Engineer: This site on S-ribosylhomocysteine lyase from Actinobacillus pleuropneumoniae serotype 5b mixes greasy helical surface with charged side chains and polar loops. How does an antibody cover the one while satisfying the others?

The target is: MPLLDSFKVDHTRMNAPAVRVAKTMTTPKGDTITVFDLRFCRPNIDILPVRGIHTMEHLFAGFMRDHLNSESVEIIDISPMGCRTGFYMSLIGAPSEADVVSAWTKSMEDALNKVPDVSKIPELNEYQCGSYKEHSLEEAHQIARDVLAKGIGVNRNEDLALDEKLLNP

The starting Fv is: VH: QVQLQESGPGLVKPSETLSLTCTVSGFSSTSNVMHWVRQAPGKGLEWLGVILTKTDAEYNTPFTSRLTISVDTSKNQFSLKLSSVTAADTAVYYCARIEDRGFAHWGQGTLVTVSS VL: EIVLTQSPDFQSVTPKEKVTITCRASQSVSNYLHWYQQKPDQSPKLLIKHASELASGIPSRFSGSGSGTDFTLTINSLEAEDAATYYCQQDNELPFTFGQGTKLEIK

Predicted structure:
Amino acid sequence: MPLLDSFKVDHTRMNAPAVRVAKTMTTPKGDTITVFDLRFCRPNIDILPVRGIHTMEHLFAGFMRDHLNSESVEIIDISPMGCRTGFYMSLIGAPSEADVVSAWTKSMEDALNKVPDVSKIPELNEYQCGSYKEHSLEEAHQIARDVLAKGIGVNRNEDLALDEKLLNP
Amino acid sequence: QVQLQESGPGLVKPSETLSLTCTVSGFSSTSNVMHWVRQAPGKGLEWLGVILTKTDAEYNTPFTSRLTISVDTSKNQFSLKLSSVTAADTAVYYCARIEDRGFAHWGQGTLVTVSS
Amino acid sequence: EIVLTQSPDFQSVTPKEKVTITCRASQSVSNYLHWYQQKPDQSPKLLIKHASELASGIPSRFSGSGSGTDFTLTINSLEAEDAATYYCQQDNELPFTFGQGTKLEIK
């Protein structure tokens, strides 16, 4: 089983909330694909609540597109991490970390300002959501408040290189 | 470079409301986020709260019933109101802003004395 | 809430000596611990962020170390202008909190 790129970084050294360029690739026709690690809380220390991250997924997908999509950037997908410490965002283009930080900040503001009650949560029904009862706007709002209060930084891959001696003492 | 300036009355009578303004200048950001910290004379720093959006703030537990923090984003102006003040509220009041991590930007501070 | 306890409360120090100030957190704050310098009648000034990273414009004689619950600020060769009060602060969780402060004076 190959060692995936996400497993080559030392998660114990990650700051949160923070943006990281997880992967960059170029298609055969020359388009750039970038995967961003949008780390909401510290791996192995904190965890986002299950209902909250689910509601945030519904909000974050649209708001990030509002603030980051352009002629040169198109978001493909924003998916919560299985460990519930953040989201991966895949996109066409190469926006800067600063652009992503700005878009993420504005998306958290939107989650608070534009979604005052559950009627404003998009796709909250049994047809468009696989677990439509497993939501919490209160928890999603608290996630947004925590991110805004702490501020969003940048994780640099050179600062997170995994020392493989830690794996094979 | 971001600059922060607090302003307000220097003297407030007990039981009244302390009211302060923090004005932001510089060319870095139009963020809605601003923290408030105070320091009683000769004492340590005390975090009061943070405004996060036009409608959302978080307050330190002792202040939840008396403290209101707000923002007018069109003016880059932040406000603090503390009601029912006593002599224990005499302090220098700061606005402060995070850059990456840590409070990298502080206002000059404004002393508010609560006295009859 | 997370309580930060500094030691010592006060220290009188001769120039050129090494000074060590500690900060202990009541529960883990990972590396979300920052240090500030405050001179009389001045605003706090960020010295160290993330436990060990020098803030912009801070002299290299300042350094920080620690993780979890135990943190240290070190001034390797004290200068006269370093007379000030030093605070640790955590932003691991709300409410953010400060240590009670450590006052350094010369001689």

Analyst: The structures and outcomes here are computed predictions, plausible but unconfirmed by measurement. H: and L: mark the antibody's heavy and light chains, each numbered sequentially, and target residues have no prefix.

Engineer: Is H:p.Ile98Met, in CDR-H3, an improvement over the starting design?

Analyst: No, it's predicted to be on par. Isoleucine grazes Ala149 and Lys150, and the longer methionine rests against Lys150 without evident benefit. The start remains the working design.

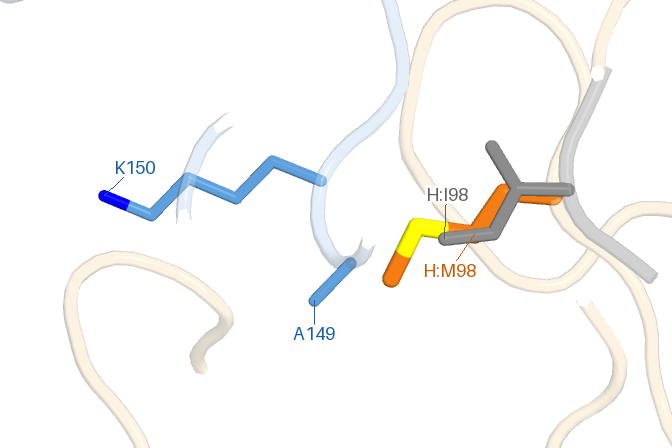
H:p.Ile98Met is shown near Ala149 and Lys150, with the old side chain gray, the new one orange and target residues blue. Each close-up shows one of several predicted models, with close polar atoms joined by dashes; the text follows the consensus of the predictions, so the two can differ.

Engineer: Is binding lost with L:p.Ser30Tyr, in CDR-L1?

Analyst: No, a gain is predicted. Serine only brushes Arg42, whereas tyrosine lies against both Arg42 and Ile45. Covering that loop with a broad ring probably outweighs the lost packing between H:Glu58 and Arg145. This becomes the working design.

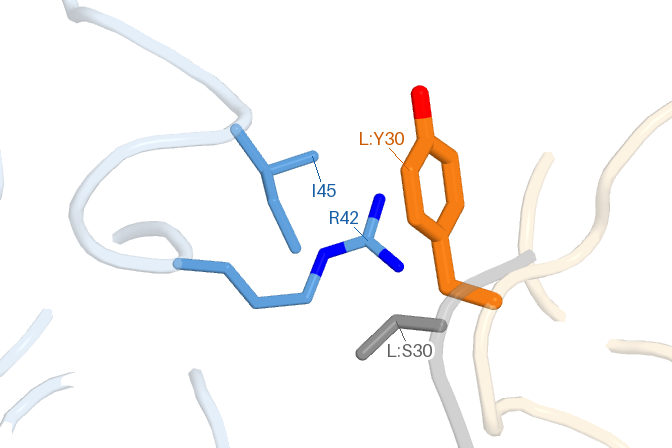
L:p.Ser30Tyr is shown with Arg42 and Ile45.

Engineer: Should L:p.Phe96Val, in CDR-L3, keep, gain or lose binding?

Analyst: It's expected to lose binding. Phenylalanine skims Ala149, while the shorter valine makes no lasting contact. L:Tyr32 gains packing against Ala16, but H:His35 loses its hydrogen bond to the Ala149 backbone, so the ring may support that histidine. Phenylalanine stays.

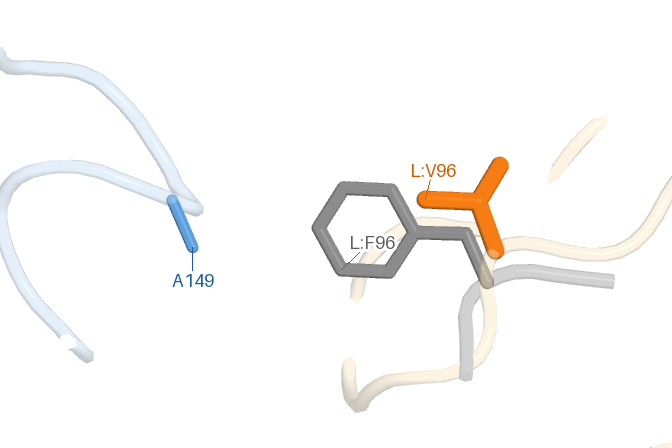
L:p.Phe96Val is shown with Ala149.

Engineer: Does H:p.Val33Trp in CDR-H1, together with L:p.Tyr30Met, improve on the working design?

Analyst: No, it's a large step backward in the prediction. H:Val33 sits against Leu148 and L:Tyr30 against Arg42 and Ile45, but the variant cannot be placed reliably. Tryptophan may be too bulky, though the swaps' effects can't be separated. Neither is kept.

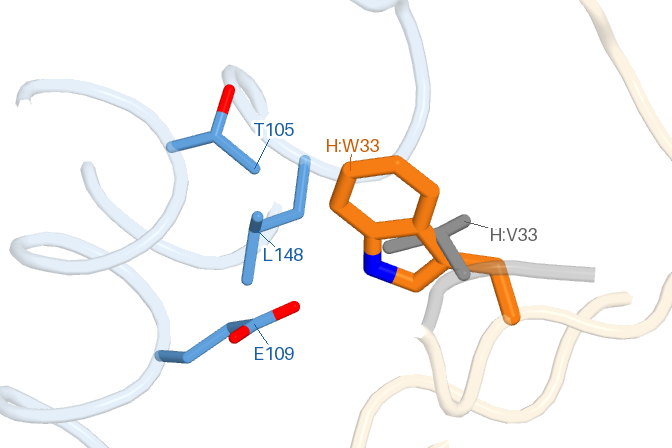
H:p.Val33Trp is shown with Thr105, Glu109 and Leu148.

Engineer: Is binding lost with L:p.Leu94Phe, in CDR-L3?

Analyst: Yes, predicted binding declines sharply. Leucine fits against Ala149 on a helix, and with phenylalanine no trustworthy arrangement emerges. Perhaps a rigid ring lacks room there. Leucine stays.

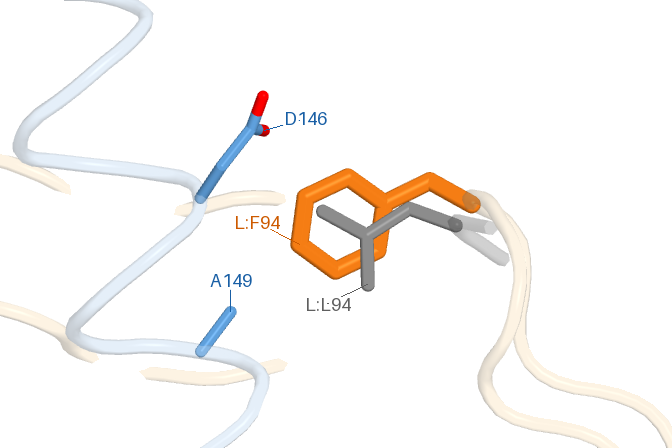
L:p.Leu94Phe is shown with Asp146 and Ala149.

Engineer: What is expected for binding with L:p.Asn31Gln, in CDR-L1?

Analyst: It's predicted to hold. Both amides hydrogen-bond to Asn15, and the longer glutamine also bonds to the Met14 backbone, to no clear advantage. The working design is unchanged.

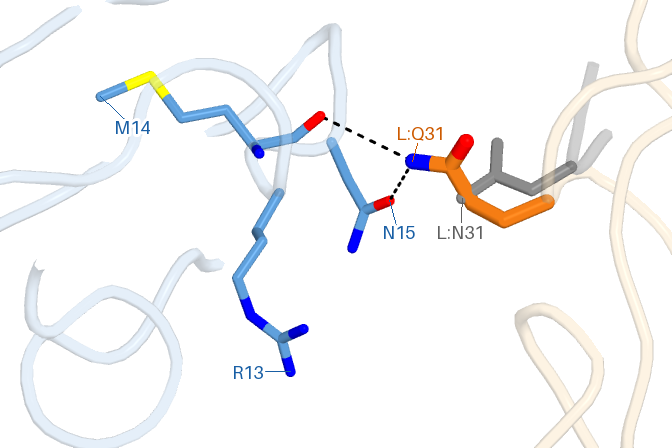
L:p.Asn31Gln is shown with Arg13, Met14 and Asn15.

Engineer: Is H:p.Asp56Ser in CDR-H2, paired with H:p.Ile98Val, an improvement?

Analyst: No, it's a predicted step backward. Aspartate lies against Arg145 and forms a salt bridge with it, while neutral serine merely grazes Arg145 and Leu112. H:Val98, like isoleucine, brushes Lys150 and Gly151, but no longer Ala149. The missing charge is the likelier cause, though this pair doesn't isolate it. Both swaps are dropped.

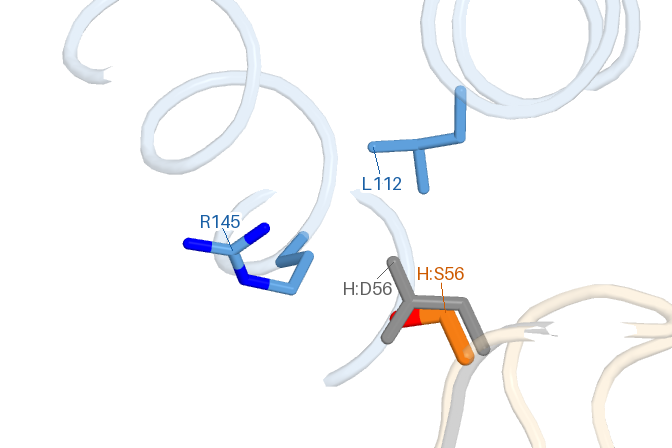
H:p.Asp56Ser is shown with Leu112 and Arg145.

Engineer: Does H:p.Thr53Ser, in CDR-H2, cost binding?

Analyst: No, modelled binding increases. Serine gives up threonine's packing against Glu109 and Asn113, but keeps the Leu112 contact and the Asn113 hydrogen bond. Neighbouring H:Lys54 now meets Asn113 and hydrogen-bonds to it through its own backbone, so removing the methyl may let the loop settle. The swap joins the working design.

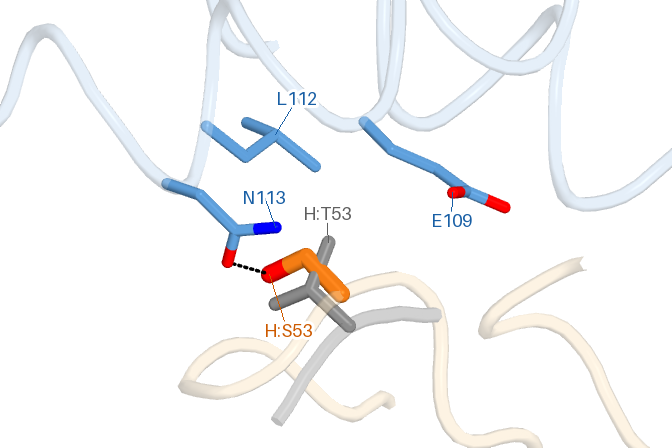
H:p.Thr53Ser is shown with Glu109, Leu112 and Asn113.

Engineer: Should H:p.Asn32Gln in CDR-H1, with H:p.Lys54Tyr in CDR-H2, keep, gain or lose binding?

Analyst: The pair is expected to gain binding. Glutamine retains asparagine's contacts with Glu109 and Asn113 and adds a side-chain hydrogen bond to Glu109. Tyrosine rests on Asn113 without lysine's backbone bond. Meanwhile H:Thr55 bonds to Asn113, and L:Tyr32 packs against Ala16. The longer amide may help, but neither swap can take sole credit. Both are carried forward.

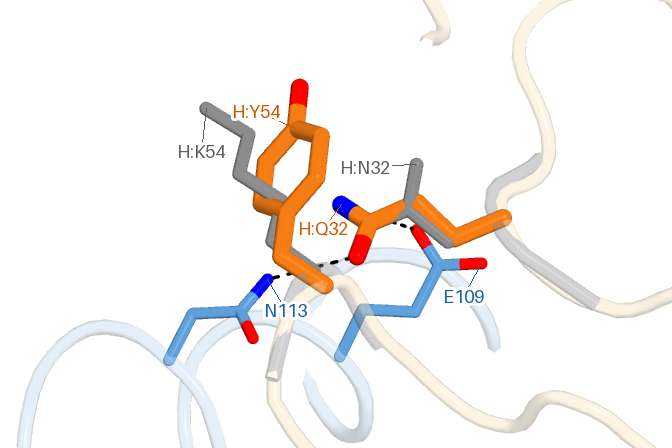
H:p.Asn32Gln and H:p.Lys54Tyr are shown with Glu109 and Asn113.

Engineer: Is H:p.Asp100Glu, in CDR-H3, an improvement?

Analyst: No, it's computed to be worse. Aspartate hydrogen-bonds to the Val154 backbone. Glutamate instead lies against Gly153 and forms a salt bridge with Arg156, apparently a poor exchange for the shorter acid's fit. Aspartate stays.

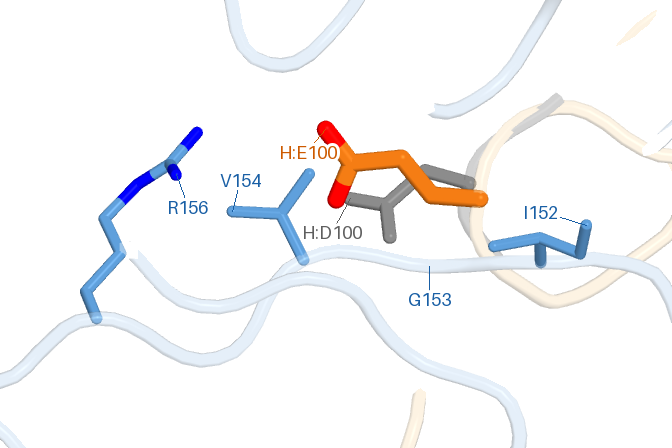
H:p.Asp100Glu is shown with Ile152, Gly153, Val154 and Arg156.

Engineer: Is binding lost with H:p.Ser29Asp, in CDR-H1?

Analyst: No, it's predicted to be preserved. Neither residue steadily engages the target. H:Thr30 gains a hydrogen bond to Lys106, while L:Tyr32 loses its Ala16 packing. The swap isn't adopted.

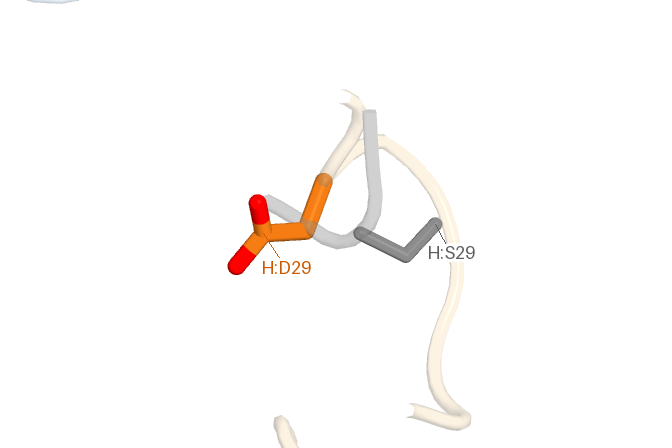
H:p.Ser29Asp is shown, with no target residue close enough to draw.

Engineer: How should binding respond to H:p.Leu52Ile, in CDR-H2?

Analyst: A large loss is expected. Leucine spans Arg145, Leu148 and Ala149, but isoleucine misses Ala149. H:Tyr54 and H:Thr55 also lose their Asn113 contacts, and H:Asp56 leaves Leu112. Branching nearer the backbone may displace the whole loop. Leucine stays.

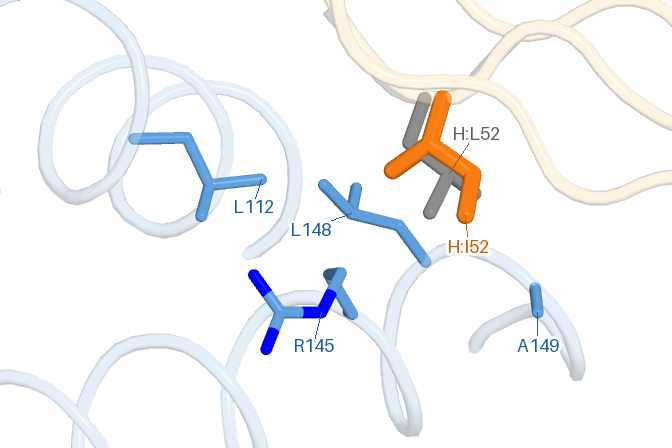
H:p.Leu52Ile is shown with Leu112, Arg145, Leu148 and Ala149.

Engineer: Does L:p.Glu53His, in CDR-L2, improve on the working design?

Analyst: No, it's modelled as on par. Neither side chain holds a target contact, which may be why removing the charge matters little. The L:Tyr32 packing against Ala16 disappears. Glutamate stays.

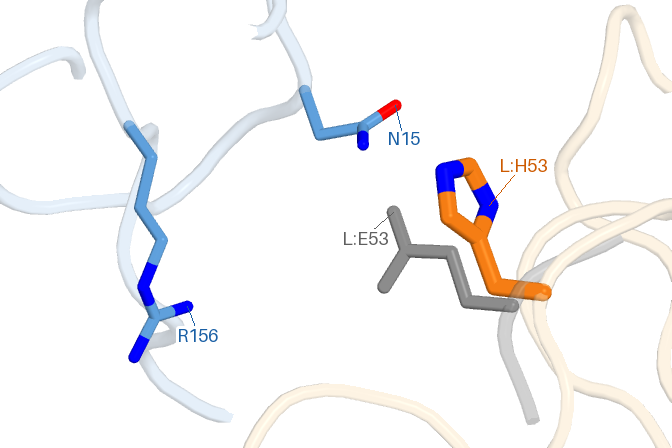
L:p.Glu53His is shown with Asn15 and Arg156.

Engineer: Is binding lost with L:p.His50Leu, also in CDR-L2?

Analyst: No, predicted binding is preserved. Leucine keeps histidine's packing against Asn15 without its hydrogen bond, suggesting that bond is dispensable. The working design keeps histidine.

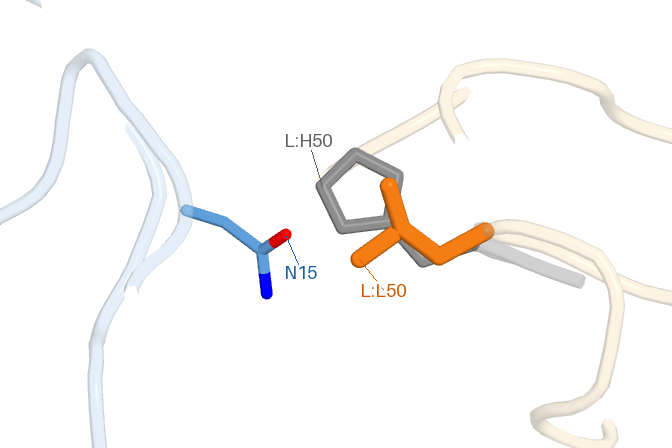
L:p.His50Leu is shown with Asn15.

Engineer: Should H:p.Thr55Ile in CDR-H2, combined with H:p.Asp100Glu, keep, gain or lose binding?

Analyst: This design is expected to lose binding. Isoleucine trades threonine's Asn113 hydrogen bond for contact with Leu112, and glutamate trades the Val154 backbone bond for contact with Gly153. Glutamate is unfavorable alone, so isoleucine's share is unclear. Neither is kept.

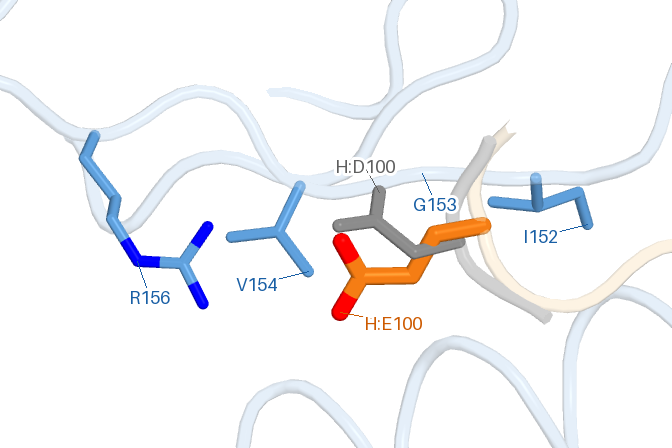
H:p.Asp100Glu is shown with Ile152, Gly153, Val154 and Arg156.

Engineer: Is H:p.Tyr54His an improvement?

Analyst: No, it's predicted to be level. Both rings rest on Asn113, and histidine adds a hydrogen bond to it. H:Asp100 also meets Gly153, and H:Arg101 bonds to the Lys150 backbone. The contacts don't explain why no gain follows. Tyrosine stays.

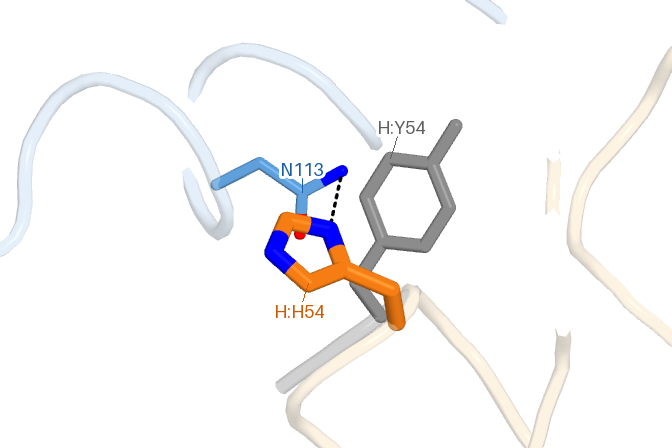
H:p.Tyr54His is shown with Asn113.

Engineer: Is binding lost with L:p.Asn31Gln on the current working design?

Analyst: No, it's computed to be preserved. Here glutamine loses asparagine's Asn15 hydrogen bond and finds no stable partner, and L:Tyr32 loses its Ala16 packing. Those contacts seem to matter little. Asparagine stays.

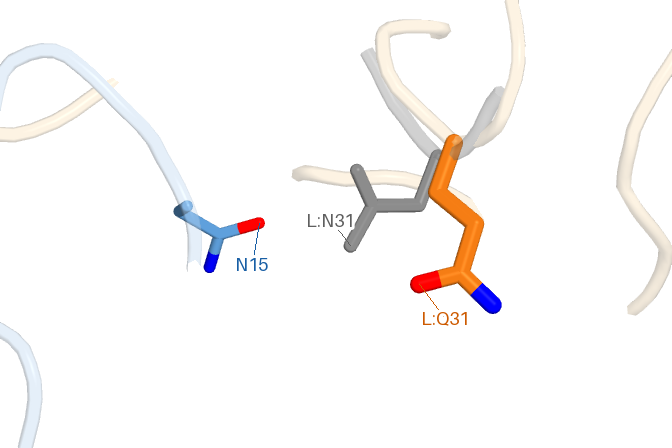
L:p.Asn31Gln is shown with Asn15.

Engineer: Which design is best overall?

Analyst: The one combining L:p.Ser30Tyr, H:p.Thr53Ser, H:p.Asn32Gln and H:p.Lys54Tyr. It's predicted to bind far better than the start, with a confidently modelled interface.

Its sequence is: VH: QVQLQESGPGLVKPSETLSLTCTVSGFSSTSQVMHWVRQAPGKGLEWLGVILSYTDAEYNTPFTSRLTISVDTSKNQFSLKLSSVTAADTAVYYCARIEDRGFAHWGQGTLVTVSS VL: EIVLTQSPDFQSVTPKEKVTITCRASQSVYNYLHWYQQKPDQSPKLLIKHASELASGIPSRFSGSGSGTDFTLTINSLEAEDAATYYCQQDNELPFTFGQGTKLEIK

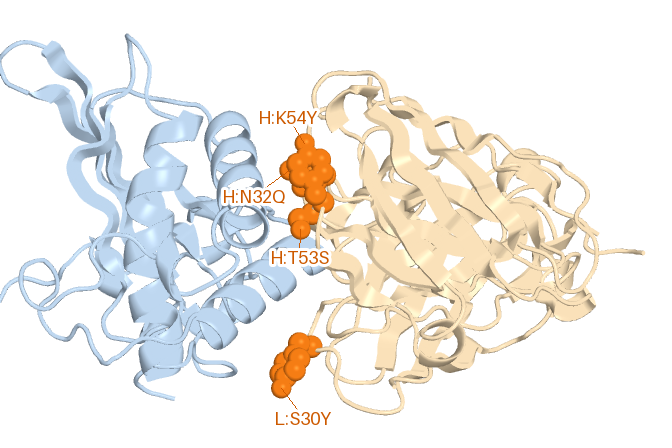
The whole final complex is shown with the target pale blue, the binder pale orange and side chains that differ from the start as orange spheres.

Engineer: So what does this target want from a binder?

Analyst: The predictions favor closely fitted aliphatic side chains over Leu148 and Ala149, namely H:Val33, H:Leu52 and L:Leu94, with the L:Phe96 ring alongside and H:His35 bonding to the Ala149 backbone. Around them, the acids H:Asp56 and H:Glu58 pair with Arg145, and the short H:Asp100 reaches the Val154 backbone. The Glu109 and Asn113 patch suits amides and small hydroxyls, as in H:Gln32, H:Ser53 and H:Thr55, with tyrosine or histidine at H:54. Arg42 and Ile45 suit the aromatic L:Tyr30.

The predictions argue against a ring at L:94, isoleucine at H:52, shrinking L:96 and lengthening H:100. Bulk at H:33 and loss of charge at H:56 are suspect, though only from paired swaps. An added hydrogen bond or salt bridge is no assurance of better predicted binding, so preserving the hydrophobic fit comes first.